Side-chain replacements in a minibinder against a Dyadobacter response regulator receiver protein

The starting design is a helical minibinder of 76 residues that sits with helices 1 and 3 against a response regulator receiver protein from Dyadobacter, possibly a single domain of it. All structures and rankings here are computed predictions, and none has been confirmed by experiment.

Target: MKRNTVIIADDDADDRYLIGEALNIVGQRRKILEVEDGRELVDLLANDNPNPELILVDMNMPRMNGVEVLDAIQAFAGYGDVPKIVLSNDSQNAQKAYQAGADGFYTKPVTLDGYLDVARRILKKYLGGEPPKPLI

Starting design: MSKRERKRAILLELLRHRLRRELGSDELDEEDEEFLERLRRAINAHDGDSLADLFRELVRAVEERARRRRRRRRRR

Predicted complex (target, then binder):
Amino acid sequence: MKRNTVIIADDDADDRYLIGEALNIVGQRRKILEVEDGRELVDLLANDNPNPELILVDMNMPRMNGVEVLDAIQAFAGYGDVPKIVLSNDSQNAQKAYQAGADGFYTKPVTLDGYLDVARRILKKYLGGEPPKPLI
Amino acid sequence: MSKRERKRAILLELLRHRLRRELGSDELDEEDEEFLERLRRAINAHDGDSLADLFRELVRAVEERARRRRRRRRRR
Repeated sequence: MKRNTVIIADDDADDRYLIGEALNIVGQRRKILEVEDGRELVDLLANDNPNPELILVDMNMPRMNGVEVLDAIQAFAGYGDVPKIVLSNDSQNAQKAYQAGADGFYTKPVTLDGYLDVARRILKKYLGGEPPKPLI
Repeated sequence: MSKRERKRAILLELLRHRLRRELGSDELDEEDEEFLERLRRAINAHDGDSLADLFRELVRAVEERARRRRRRRRRR
């Protein structure tokens, strides 16, 4: 079955909403599954078998940071080929993210255009084969 | 500009983008800009830590405005 689900793990509801909307502006409509921390992510993967095409992880979540989340995902069979992308307020976290198994890293943008640019880069690099959505 | 002010500005730009998309036009008239100004004031008046619930309400308002404007174009 074709995957069209994106999981977003971030404790900030506005940040989750902004990147999710950016993806749906620049690409085809996707189901967005949101979790607020790493425990919820682990529970989702363990209980629901969501079959995501992409997992976006915030680096600095309370309880479970992005490194701990990436490590926990590796314990599940079947998610190794799913791109795992870190979003962070601090670009200095890139090396930590890659060392923990991230497939990509982006600094959280501060403008709408920045979010659209990040979304386009994610679509092109990790969600290949999807035609871009026409802009009006 | 604080992080809160930046998020509010981004959300207003999302509502503007949504309105243009619903109308199929990059050009907004003066009444559309006044409508967006009212949304800006609602966003700025919001005291919560998150705008997600307010934003869902404002998206519905944008959709309703777009429907009414399309109806006016078609009346003769």

On binder helix 1, Lys7 forms salt bridges with target Asp12 and Asp15, while Ile10 packs against target Leu18, Val110, Thr111, Leu112 and Tyr115. The backbone at the start of helix 3 hydrogen-bonds to target Asp14. Every replacement is in the binder, and each candidate is compared with the current lead, initially this design.

1. Leu11Phe and Leu14Trp alter helix 1 residues touching target Tyr17 and Leu18, and target Leu112, respectively; Phe55Ile alters a helix 3 contact with Tyr17. The candidate ranks higher and becomes the current lead. Phe11 adds target Asp14, Trp14 shifts to target Tyr17, Glu21 and Ile25, and Ile55 keeps Tyr17. Broader coverage of this target helix may help, although no single replacement can be credited.

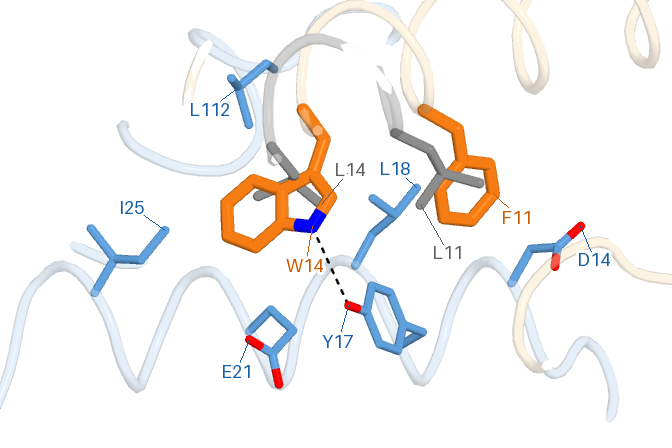
Leu14Trp and Leu11Phe beside target Tyr17, Leu18, Glu21 and Ile25, with old side chains gray, new ones orange and target residues blue. These views use one predicted model apiece and draw its polar contacts as dashes; the text follows the consensus of the predictions, so the two can differ.

2. Ile10Val shortens a side chain packed against target Leu18, Val110 and Thr111. It comes with His17Asn, at a contact with target Leu112, and Ala61Glu, away from the interface. The result ranks lower. Val10 loses Val110 and Asn17 only grazes Leu112, suggesting that the smaller residues leave this nonpolar patch underfilled.

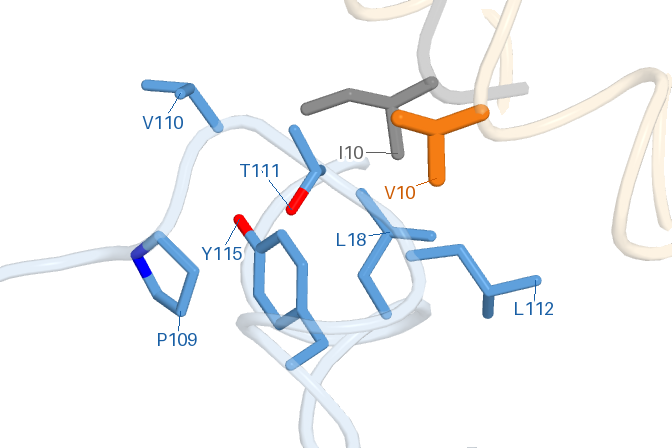
Ile10Val near target Leu18, Val110 and Thr111.

3. Glu13Val removes a helix 1 carboxylate that hydrogen-bonds to the backbone of target Leu112. Trp14Met changes the ring lying on target Tyr17, Glu21 and Ile25, and Ser50Leu a loop residue brushing target Ala13 and Asp14. This candidate ranks far lower, with no reliable placement on the target. Valine cannot supply the glutamate's hydrogen bond, which is one possible cause.

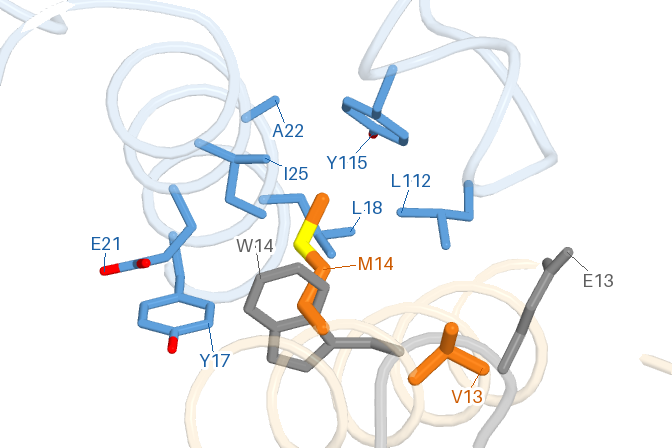
Trp14Met and Glu13Val with target Tyr17, Glu21, Ile25 and Leu112.

4. Lys3Arg changes a helix 1 residue that just reaches target Asn89, and Arg69His one with no lasting target contact. The ranking is essentially unchanged, so the current lead stays. Arg3 forms salt bridges with target Asp12 and Asp15 and a hydrogen bond to Asn89, but the nearby positive charge of target Lys108 may offset these gains.

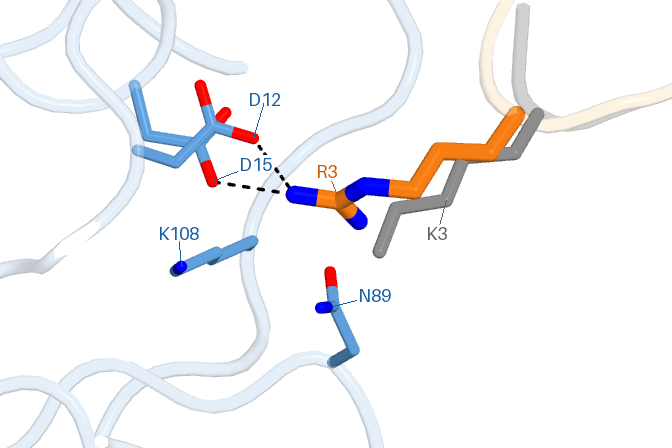
Lys3Arg among target Asp12, Asp15, Asn89 and Lys108.

5. Lys3Ser and Lys7Leu remove two positive charges, the first grazing target Asn89, the second paired with target Asp12 and resting on Asp14. Together they rank far lower. Ser3 makes no lasting contact, and Leu7 keeps only the Asp14 packing. The likely cost is a nonpolar side chain facing carboxylates that need polar partners.

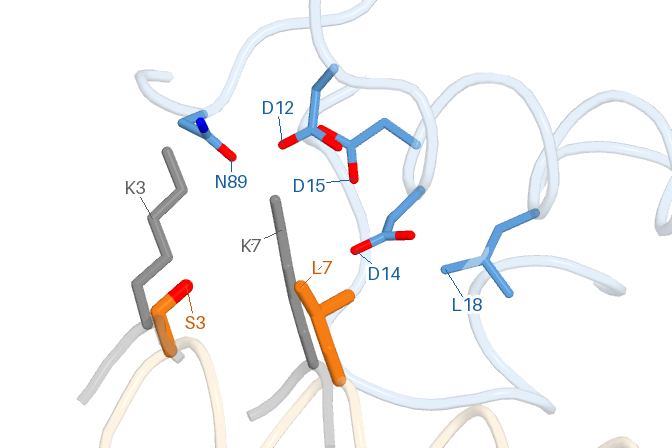
Lys7Leu and Lys3Ser near target Asp12, Asp14, Asp15 and Asn89.

6. Lys7Glu reverses the charge paired with target Asp12, and Ser50Asp adds an acid where serine skims target Ala13 and Asp14. The candidate ranks far lower, and its position on the target is uncertain. Repulsion from the clustered target aspartates is a plausible explanation.

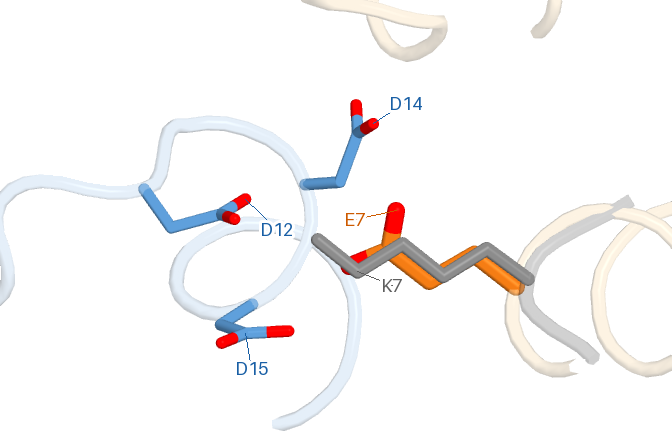
Lys7Glu facing target Asp12, Asp14 and Asp15.

7. Lys3Arg, beside target Asn89, is now combined with Trp14Leu, which removes the ring from target Tyr17, Glu21 and Ile25, and Ala52Val, on helix 3 against target Ala13 and Tyr17. This combination ranks far higher and becomes the current lead. Arg3 has no lasting contact, Leu14 touches Tyr17, Val52 packs on Ala13 and Tyr17, and binder Ile10 regains target Leu112. A snugger nonpolar fit is possible, but the contacts hardly explain so large a gain.

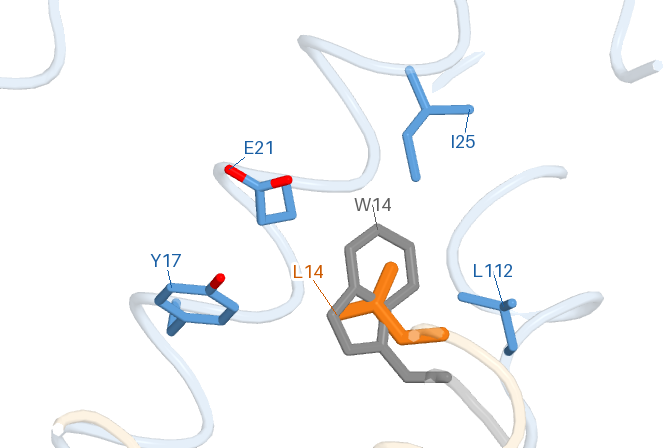
Trp14Leu near target Tyr17, Glu21, Ile25 and Leu112.

8. Arg6Gln changes a helix 1 residue lying on target Val110, and Lys7Gln the one forming salt bridges with target Asp12, Asp14 and Asp15. The pair ranks higher and is carried forward. Gln6 keeps Val110, and Gln7 hydrogen-bonds to Asp12 and Asp15. Binder Arg3 now packs on target Lys108 and hydrogen-bonds to target Tyr115 and the Pro109 backbone. Removing neighboring positive charges may let the arginine settle there.

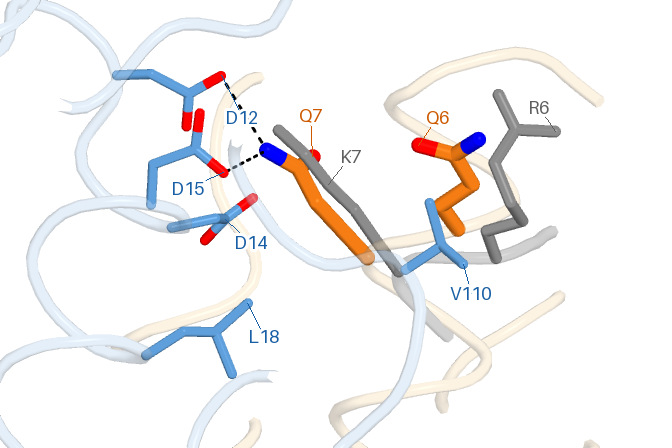
Lys7Gln and Arg6Gln with target Asp12, Asp14, Asp15 and Val110.

9. Arg3Lys exchanges the arginine linking target Asp15, Lys108, Pro109 and Tyr115, while Gln7Met removes the amide bonded to target Asp12 and Asp15. The candidate ranks lower. Lys3 pairs only with those aspartates, and Met7 packs on target Asp14 and Leu18. Charge alone apparently cannot stand in for the lost hydrogen bonds.

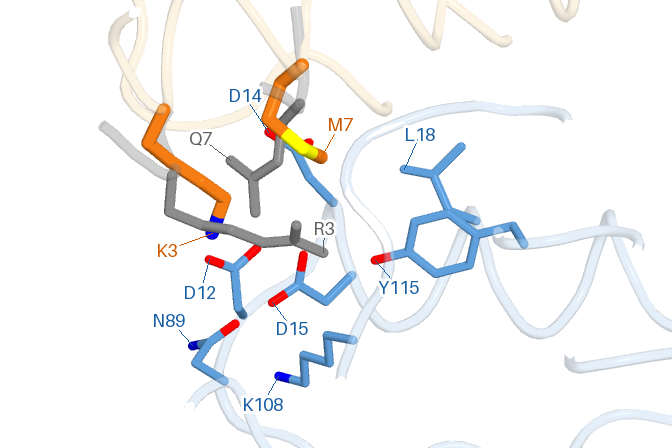
Arg3Lys and Gln7Met near target Asp12, Asp15, Lys108 and Tyr115.

10. Gln7Gly deletes the side chain bonded to target Asp12 and Asp15, Glu13Val changes the partner of the target Leu112 backbone, and Val59Met alters a helix 3 residue grazing target Tyr17. The design ranks far lower. Gly7 has no lasting contact, Val13 merely packs on Leu112, and Met59 adds nothing. Lost hydrogen bonds probably matter, and glycine may also destabilize the helix.

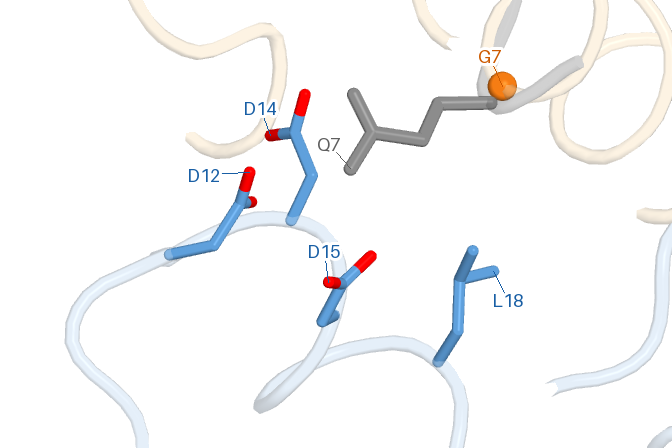
Gln7Gly opposite target Asp12, Asp14 and Asp15.

11. Gln7Lys restores a charge opposite target Asp12 and Asp15, Ile10Val trims the residue in the nonpolar patch, and Ser50Asp replaces a hydroxyl now bonded to target Asp14. The trio ranks lower. Lys7 forms salt bridges, but Val10 again loses target Val110, and Asp50 sits close to target Asp12 and Asp14. Poorer packing and repulsion may both contribute.

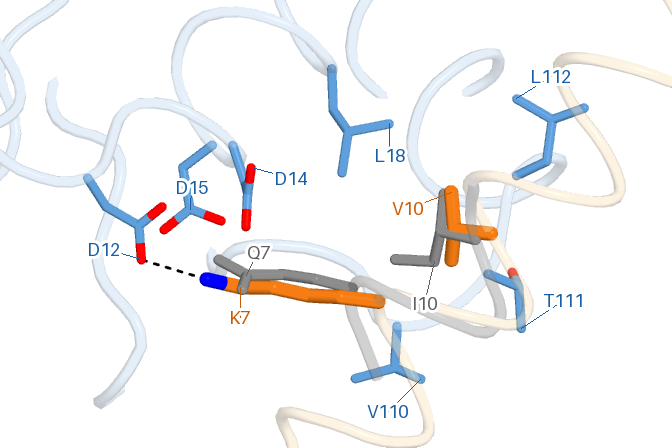
Ile10Val and Gln7Lys with target Asp12, Asp15, Leu18 and Val110.

12. Arg3Gln alters the link to target Asp15, Lys108, Pro109 and Tyr115, Glu13Tyr the bond to target Leu112, and Ile55Val the packing on target Tyr17. The candidate ranks far lower and lacks a dependable pose. Disturbing two separate polar anchors together could account for this.

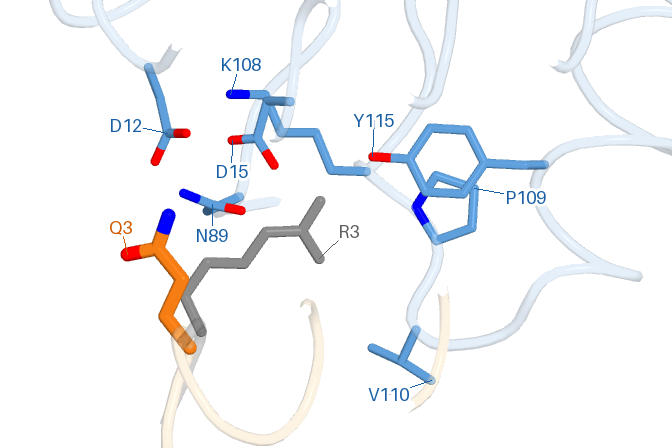
Arg3Gln, laid onto the earlier design's pose, near target Asp15, Lys108, Pro109 and Tyr115.

13. Arg3Met puts a nonpolar chain in place of the arginine paired with target Asp15. Leu51Ile and Val52Glu change helix 3 residues whose backbones bond to target Asp14, the valine also touching target Ala13 and Tyr17. This set ranks far lower. Met3 only brushes target Asp12 and Asn89, Ile51 retains its bond, and Glu52 keeps just Ala13. Both the missing arginine and the added acid near Asp14 are plausible causes.

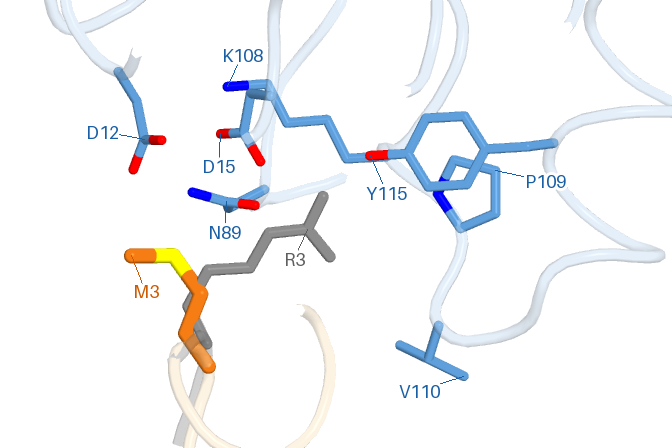
Arg3Met near target Asp12, Asp15, Asn89 and Lys108.

14. Arg3Thr shortens the residue reaching target Asp15 and Tyr115, Leu14Tyr enlarges one now resting on target Glu21, and Ile55Pro changes a contact with target Tyr17. The result ranks far lower, without a trustworthy arrangement of the two chains. Threonine probably cannot span the arginine's site, and proline may distort helix 3.

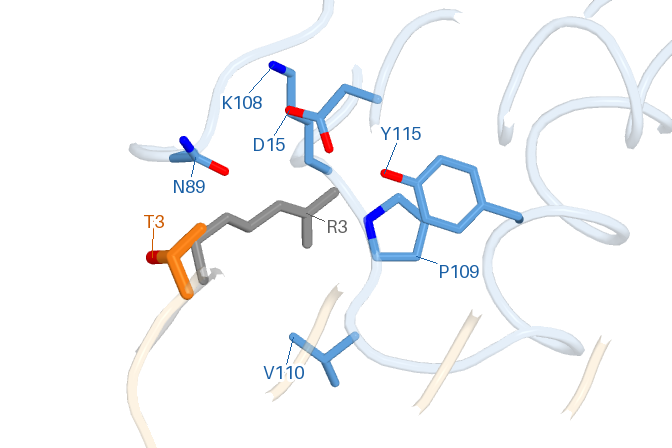
Arg3Thr with target Asp15, Lys108, Pro109 and Tyr115.

15. Arg3Tyr and Gln6Tyr introduce rings at contacts with target Lys108 and Val110, respectively, and Glu13Val changes the residue bonded to target Leu112. The candidate ranks far lower, and no pose is well supported. Crowding against the target loop and lost polar bonds are possible reasons.

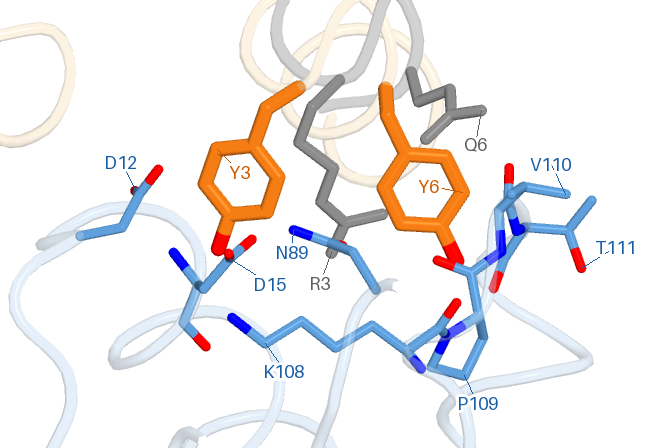
Arg3Tyr and Gln6Tyr, laid onto the earlier design's pose, near target Lys108, Pro109 and Val110.

16. Gln7Tyr replaces the amide bonded to target Asp12 and Asp15. Asp49Lys changes a loop residue grazing target Asp14, and Leu51Gln a residue bonded to it through the backbone. The candidate ranks lower. Tyr7 preserves the hydrogen bonds, Lys49 remains peripheral, and Tyr7 and Gln51 both add packing. Binder Arg3 loses target Lys108 and binder Leu14 loses target Glu21, but the contacts give no clear explanation.

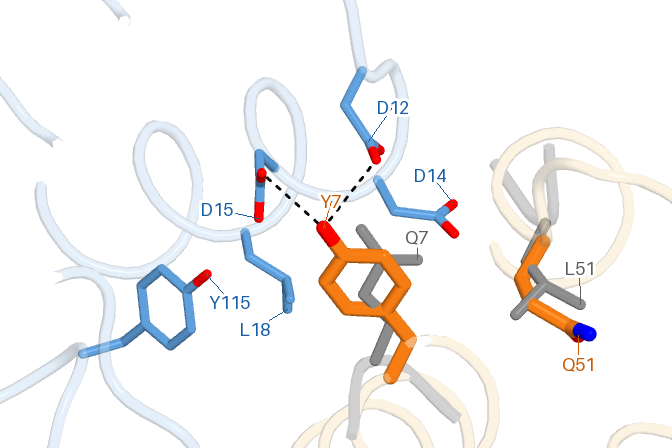
Gln7Tyr and Leu51Gln beside target Asp12, Asp14 and Asp15.

The best design is candidate 8, which ranks far higher than the start and has a confidently predicted interface. It carries Lys3Arg, Arg6Gln, Lys7Gln, Leu11Phe, Ala52Val and Phe55Ile, with position 14 back to leucine.

Final design: MSRREQQRAIFLELLRHRLRRELGSDELDEEDEEFLERLRRAINAHDGDSLVDLIRELVRAVEERARRRRRRRRRR

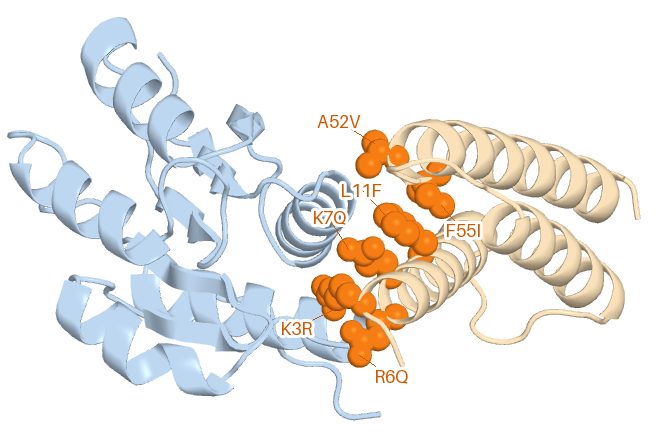
The final complex, with the target pale blue, the binder pale orange and side chains that differ from the start as orange spheres.

Because replacements come in groups, preferences at single positions remain inferences. At the target's acidic cluster of Asp12, Asp14 and Asp15, the predictions favor hydrogen-bond donors from the binder: glutamine at 7, serine at 50, and arginine at 3, which also reaches the target loop when accompanied by Gln6 and Gln7. The target's nonpolar patch suits isoleucine at binder position 10, with glutamate at 13 bonding to the target Leu112 backbone. Around target Tyr17 and Glu21, the favored set is binder Phe11, Leu14, Val52 and Ile55. The predictions disfavor acids at binder positions 7, 50 and 52, nonpolar residues or glycine at 7, shortening Ile10, and giving up Arg3 or Glu13.